Scientist: The target is the ATP synthase epsilon chain, or possibly one domain of it. What is the site like?

Colleague: It is mostly beta strands, with some adjoining loops, and mixes hydrophobic and charged side chains. All structures and binding effects here are inferred by computation, not observed.

Scientist: The target sequence is: MPTMRVAVVSPEEKVWEGEANFVLATTTDGDLGVWPRHVPLLGVLKDGADVKVETPGGDLLYTVGGGFISVTHDGVSILAESAALKA

The binder is a nanobody, starting as: QVQLQESGGGLVQPGGSLRLSCAASGFTFSTYDMSWVRQAPGEGREWVSFIHYDGSQTYYADSVKGRFTIARDNVKNTLYLLMDSLKSDDTAVYYCAKLEWSSEGSLDIYWGQGTQVTVSS

A model of the two together, with the target as the first chain:
Amino acid sequence: MPTMRVAVVSPEEKVWEGEANFVLATTTDGDLGVWPRHVPLLGVLKDGADVKVETPGGDLLYTVGGGFISVTHDGVSILAESAALKA
Amino acid sequence: QVQLQESGGGLVQPGGSLRLSCAASGFTFSTYDMSWVRQAPGEGREWVSFIHYDGSQTYYADSVKGRFTIARDNVKNTLYLLMDSLKSDDTAVYYCAKLEWSSEGSLDIYWGQGTQVTVSS
Repeated sequence: MPTMRVAVVSPEEKVWEGEANFVLATTTDGDLGVWPRHVPLLGVLKDGADVKVETPGGDLLYTVGGGFISVTHDGVSILAESAALKA
Repeated sequence: QVQLQESGGGLVQPGGSLRLSCAASGFTFSTYDMSWVRQAPGEGREWVSFIHYDGSQTYYADSVKGRFTIARDNVKNTLYLLMDSLKSDDTAVYYCAKLEWSSEGSLDIYWGQGTQVTVSS
């Protein structure tokens, strides 16, 4: 199963980092799904948006206080003002 | 060694403008995405703006969209934040940030020392 590096960070701390198969984020332009080797992109996260990180070990669901999602060849960065794990 | 030095802050009246600069050294500036982050008194840090390594894409927080412009000069290794129509809510220390995925697959964030922007009548 292919994976990609994902980091969920706030300006204060690295909230989570690891391998994921898929990321689903609610952006100001709509829902964005990211798979391994996705083309590079930048998106703006809505205040109160959900970010779901699907990993081989289970899914992580974060609520974010706004921010950016950056997709690059090296990894996916969730640059949130705040992030709280729900499940 | 990564070095980021912000400058250009100061005291300005509401409605005014400032240009912040971030001089970068110790890495190949033109290959890294960059960001501005701010911290208001007594508050946590806030992502302000983000720019791709080649300048092709930019993003702004809703609170600054239409008023701030991020830019980079990959020849001078300098990141800029042009701030127009400044409001009291923009008062903060502004930090330039470099995001780097390490060879171990970890996201590292490098911060400058910050420059103070004060918007006061």

Numbering runs sequentially along each chain, not by an antibody scheme. In the first round, is Ser106→Tyr in the binder's CDR3 loop tolerated without loss of affinity?

Colleague: Yes, predicted affinity is about unchanged. Serine hydrogen-bonds to target Lys14 and Glu17, whereas tyrosine rests against Glu17. Two new links may compensate: binder Asp108 forms a salt bridge with Lys14, and binder Gln57 hydrogen-bonds to the backbone of target Leu42. The starting sequence remains the working design.

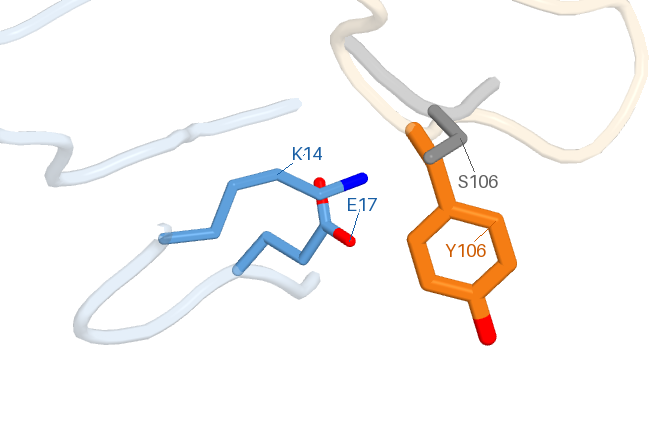
Ser106→Tyr, with the old side chain in gray, the new one in orange, and target Lys14 and Glu17 in blue. Throughout, dashed lines are the polar contacts of just the one model drawn; the text counts only contacts that most of the models share.

Scientist: Does Trp101→Asn, also in CDR3, hurt binding?

Colleague: Yes, predicted binding suffers badly. Tryptophan lies across two stretches of the target, Arg5 to Ala7 and Asp74 to Val76. Small, polar asparagine probably cannot cover that surface, though the variant has no reliable pose to inspect.

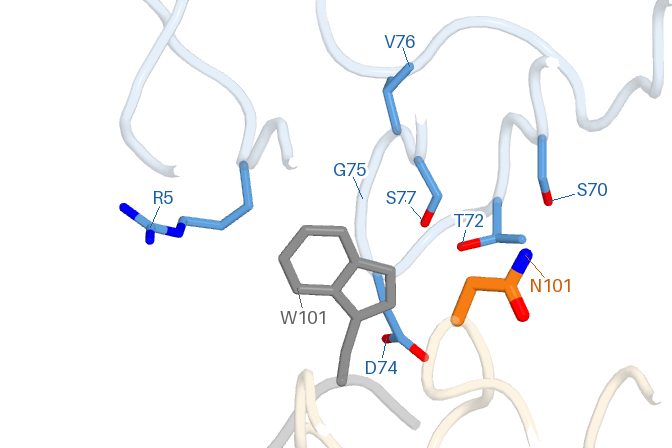
Trp101→Asn laid onto the earlier design's pose, near target Arg5, Asp74 and Val76.

Scientist: Is Trp101→Val expected to enhance or reduce affinity?

Colleague: It is expected to reduce it sharply. Its placement is uncertain too, but the result suggests that a hydrophobic side chain is not enough without tryptophan's reach.

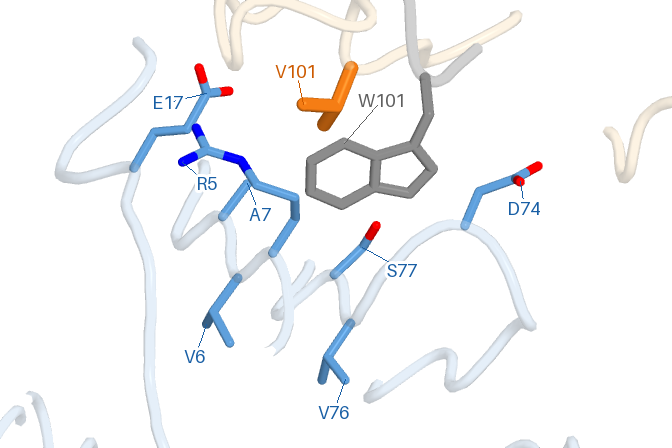
Trp101→Val laid onto the earlier design's pose, near target Arg5, Ala7 and Val76.

Scientist: Is the CDR3 variant Leu107→Pro likely to gain or lose affinity?

Colleague: It is likely to lose a great deal. Leucine sits against target Ala7 and Val9, while its backbone hydrogen-bonds to Lys14 and Glu17. Proline lacks an amide hydrogen and constrains the backbone, which could disrupt this arrangement, but no dependable structure confirms that.

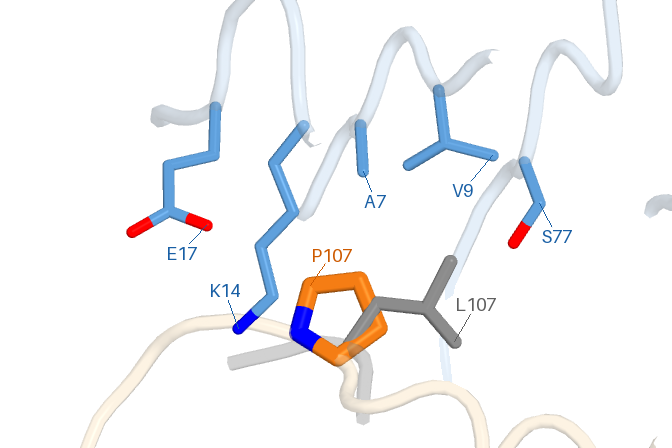
Leu107→Pro with target Ala7, Val9, Lys14 and Glu17.

Scientist: Does Leu107→Glu improve recognition of the target?

Colleague: No, predicted recognition worsens. The pose is unresolved, but a negative charge plausibly suits neither the target's nonpolar Ala7 and Val9 nor its acidic Glu17. Leucine stays.

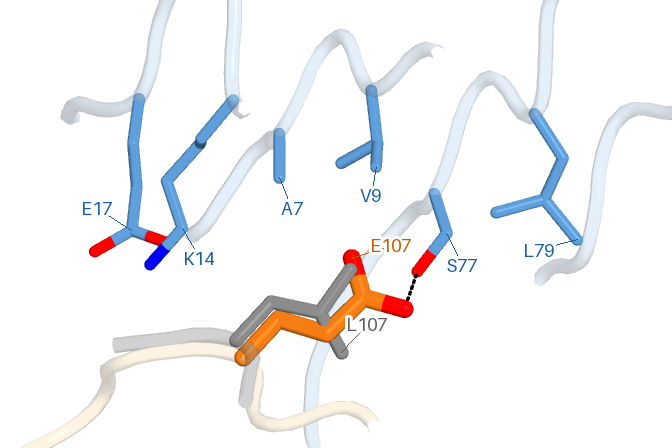
Leu107→Glu with target Ala7, Val9 and Glu17.

Scientist: Does Gln57→Met, in CDR2, tend to improve or spoil binding?

Colleague: It improves predicted binding greatly and enters the working design. Glutamine only grazes target Leu41 and Leu42, whereas methionine settles against both and Pro40. A flexible, nonpolar chain seems a better match for this hydrophobic patch. Elsewhere, binder Arg45 meets target Glu12, binder Asp108 pairs with target Lys14, and binder Glu46 no longer sits close to the like charge of target Glu81.

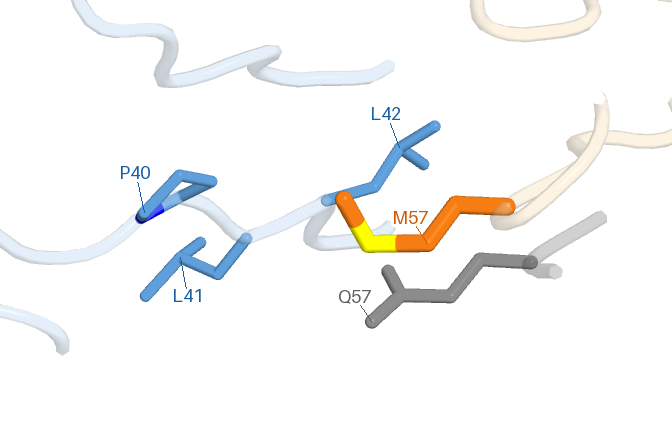
Gln57→Met with target Pro40, Leu41 and Leu42.

Scientist: Is Ile109→Val, in CDR3, tolerated without loss of affinity?

Colleague: No, modelled affinity falls, so isoleucine stays. It brushes target Val9, while the shorter valine holds no lasting contact. Other contacts shift both ways, including the loss of binder Trp47's contact with target Ser10, so isoleucine may help position the surrounding interface.

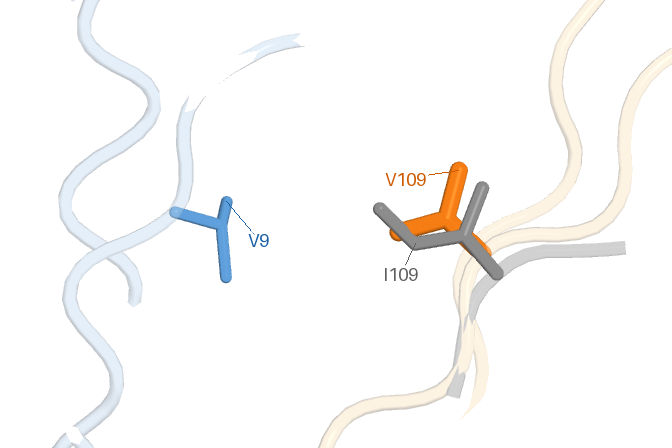
Ile109→Val beside target Val9.

Scientist: Does Trp101→Glu hurt binding?

Colleague: Yes, the predicted damage is severe. No trustworthy pose emerges, but glutamate gives up the broad ring and could bring a negative charge near target Asp74.

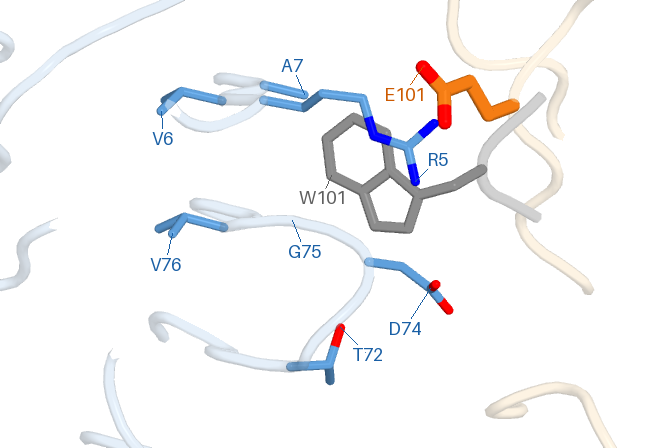
Trp101→Glu laid onto the earlier design's pose, near target Arg5, Asp74 and Val76.

Scientist: Should Thr58→Phe, in CDR2, enhance or reduce affinity?

Colleague: It is expected to reduce it, so threonine stays. Both side chains merely skim target Leu42, and the contacts do not explain the loss.

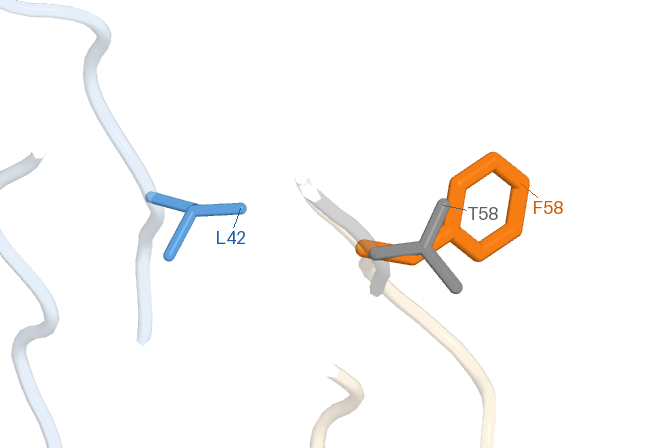
Thr58→Phe beside target Leu42.

Scientist: Assess Gly105→Glu in CDR3. Does it gain or lose affinity?

Colleague: It is likely to lose affinity. Glycine hardly reaches target Arg5, while glutamate contacts both Arg5 and Glu19. Repulsion from Glu19, or the loss of glycine's backbone freedom, may outweigh the added contact. Glycine is kept.

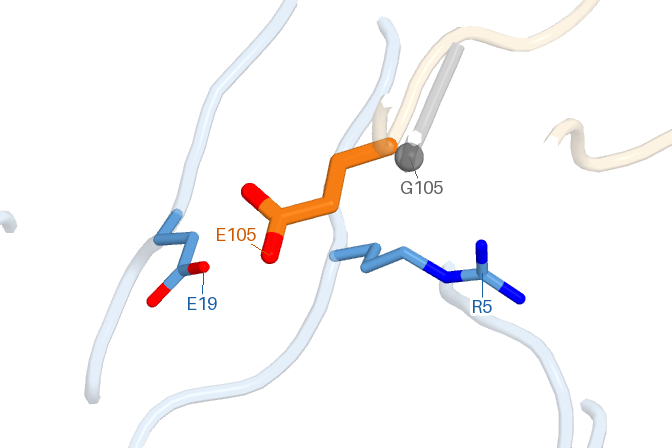
Gly105→Glu with target Arg5 and Glu19.

Scientist: Does Phe50→Asn, in CDR2, confer better recognition?

Colleague: No, computed recognition is far worse. Phenylalanine touches target Leu42, Phe68 and Ser70, and asparagine retains only Phe68. Among other shifts, binder Met57 loses target Leu42, suggesting that the ring both covers hydrophobic surface and supports nearby packing. Phenylalanine stays.

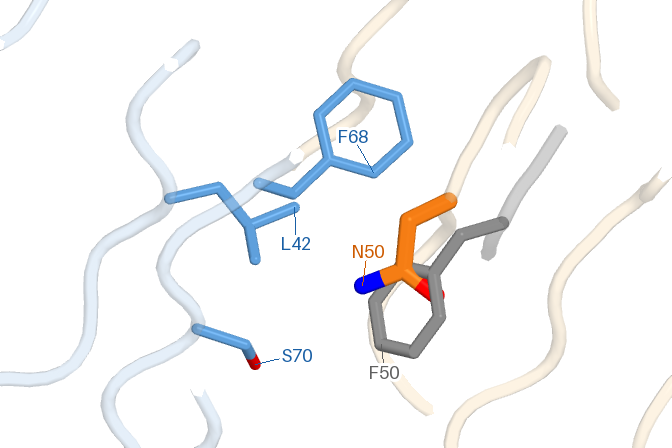
Phe50→Asn with target Leu42, Phe68 and Ser70.

Scientist: Would Trp101→Phe tend to improve or spoil binding?

Colleague: It spoils predicted binding by a wide margin. Phenylalanine keeps most of tryptophan's partners but loses target Val6, and a backbone hydrogen bond to target Arg5 passes from binder Ser102 to Gly105. These modest changes hardly explain so large a loss, though the bigger indole may fill the space better.

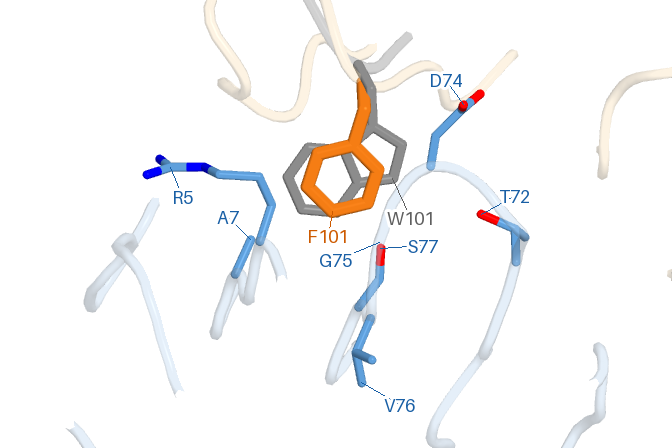
Trp101→Phe with target Arg5, Ala7, Asp74 and Val76.

Scientist: Is His52→Phe, in CDR2, tolerated without loss of affinity?

Colleague: Yes, and predicted affinity even improves. In the working design, histidine hydrogen-bonds to target Ser70. Phenylalanine trades that bond for packing against target Pro40, Leu42 and Thr72, while binder Trp47 loses contact with target Glu81. Covering more of the patch that binder Met57 touches appears worth the trade, and Phe52 is carried forward.

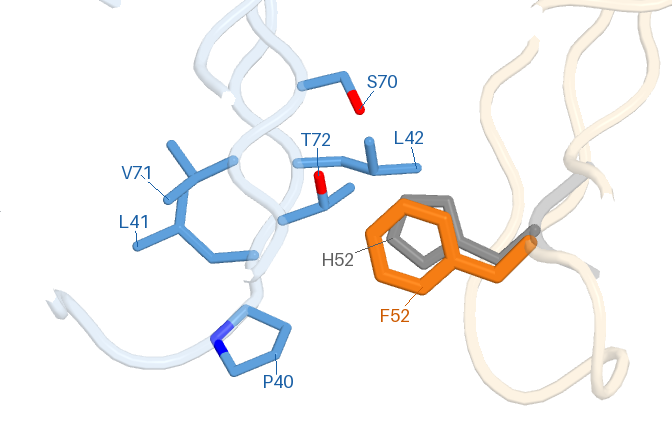
His52→Phe with target Pro40, Leu42, Ser70 and Thr72.

Scientist: Does Leu99→Met, in CDR3, hurt binding?

Colleague: No, modelled binding is essentially unchanged. Leucine leans on target Leu79 and methionine only brushes it, so that contact may contribute little. The working design keeps leucine.

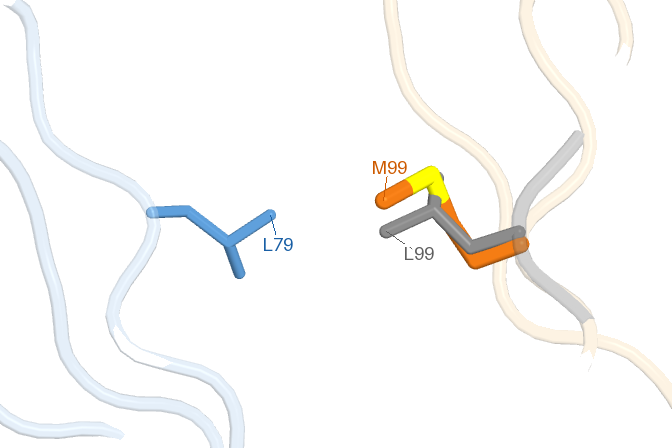
Leu99→Met beside target Leu79.

Scientist: Is Ser106→Asn expected to enhance or reduce affinity?

Colleague: It is expected to do neither, and is not adopted. Serine's hydrogen bonds to target Lys14 and Glu17 give way to simple contact with Glu17. Perhaps water satisfies those charged groups about as well.

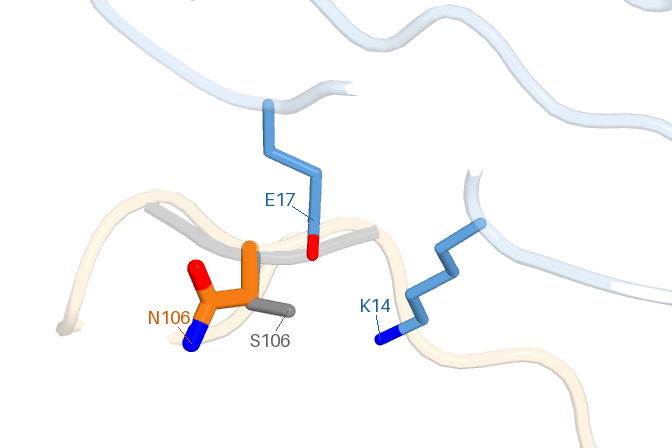
Ser106→Asn with target Lys14 and Glu17.

Scientist: Is Leu99→Val likely to gain or lose affinity?

Colleague: Neither, as affinity is predicted to hold. Valine has no steady contact with target Leu79, and the salt bridge from binder Asp108 to target Lys14 also disappears. Neither interaction seems essential, though leucine is retained.

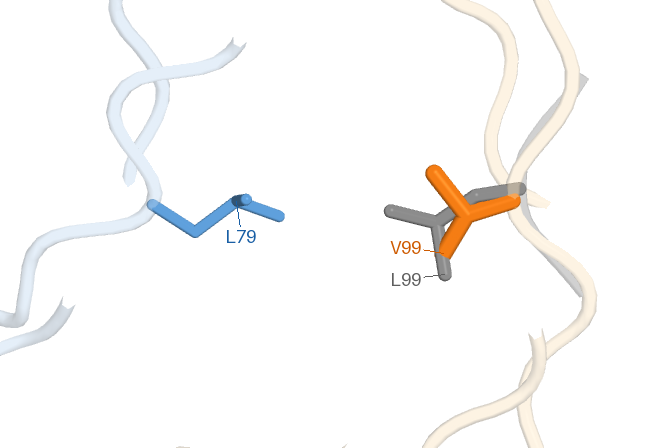
Leu99→Val beside target Leu79.

Scientist: Does Trp101→Leu improve recognition?

Colleague: No, predicted recognition drops steeply. The variant cannot be placed with confidence, but leucine presumably lacks the wide, flat face with which tryptophan spans the two target stretches.

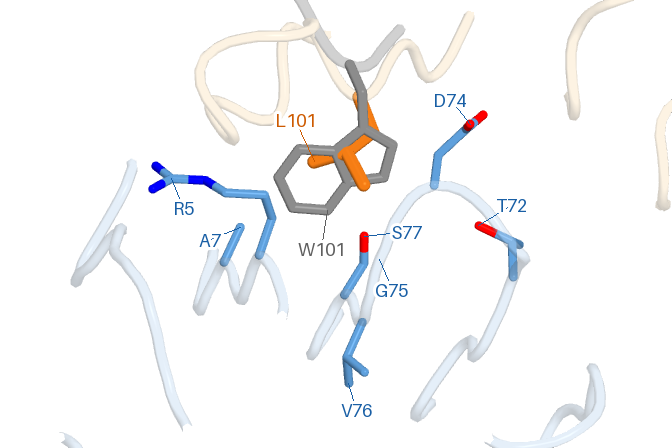
Trp101→Leu laid onto the earlier design's pose, near target Arg5, Ala7 and Val76.

Scientist: Does Tyr59→Ile, in CDR2, tend to improve or spoil binding?

Colleague: It improves predicted binding and joins the working design. Tyrosine contacts target Val44, Gly67 and Phe68. Isoleucine exchanges Gly67 for Leu42 and Gly43, so its branched, nonpolar shape may fit this strand better. Binder Trp47 also regains contact with target Glu81 and a hydrogen bond to the backbone of target Leu79, which binder Phe50 now touches. Binder Leu107 loses its backbone bond to target Lys14.

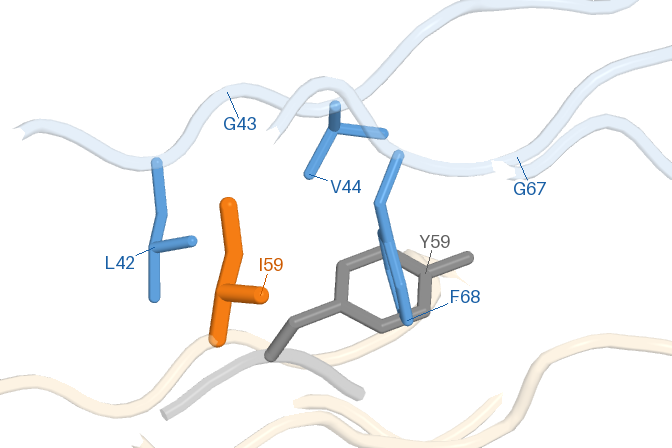
Tyr59→Ile with target Leu42, Gly43, Val44, Gly67 and Phe68.

Scientist: Is Ser106→Asp tolerated without loss of affinity?

Colleague: Yes, computed affinity is about the same. Aspartate loses serine's hydrogen bonds to target Lys14 and Glu17 and sits against the like-charged Glu17, apparently at little net cost. Serine stays.

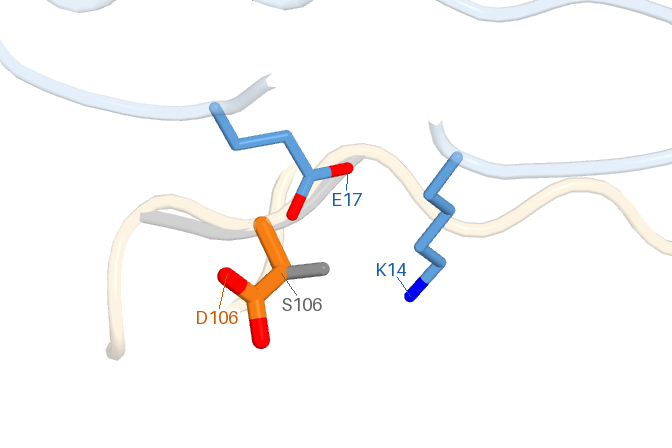
Ser106→Asp with target Lys14 and Glu17.

Scientist: Which design comes out best overall?

Colleague: The one combining Gln57→Met, His52→Phe and Tyr59→Ile. It is predicted to bind far better than the start, with a confidently modelled interface.

Its sequence is: QVQLQESGGGLVQPGGSLRLSCAASGFTFSTYDMSWVRQAPGEGREWVSFIFYDGSMTIYADSVKGRFTIARDNVKNTLYLLMDSLKSDDTAVYYCAKLEWSSEGSLDIYWGQGTQVTVSS

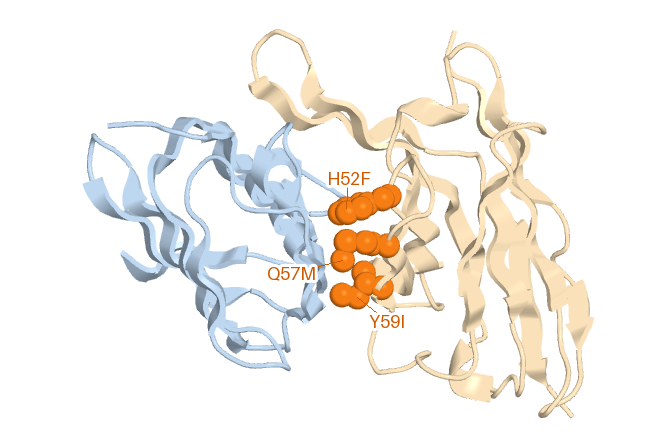
The final complex, with the target in pale blue, the binder in pale orange, and binder Met57, Phe52 and Ile59 as orange spheres.

Scientist: What does this target want from a binder?

Colleague: The predictions favor hydrophobic CDR2 side chains over the target's Pro40, Leu42, Val44 and Phe68: aromatic rings at binder positions 50 and 52, flexible methionine at 57 and branched isoleucine at 59. In CDR3 they favor tryptophan at 101, where even phenylalanine falls far short, and leucine at 107 against target Ala7 and Val9. Framework Trp47 also lies against target Pro11, Phe68 and Leu79, though no mutation tests its importance.

The predictions argue against shrinking binder Phe50, Trp101 or Ile109, placing glutamate at 105 or 107, or putting proline at 107 or phenylalanine at 58. Binder positions 99 and 106 accept the substitutions tried without benefit. Overall, they favor well-fitted nonpolar packing over preserving every side-chain hydrogen bond.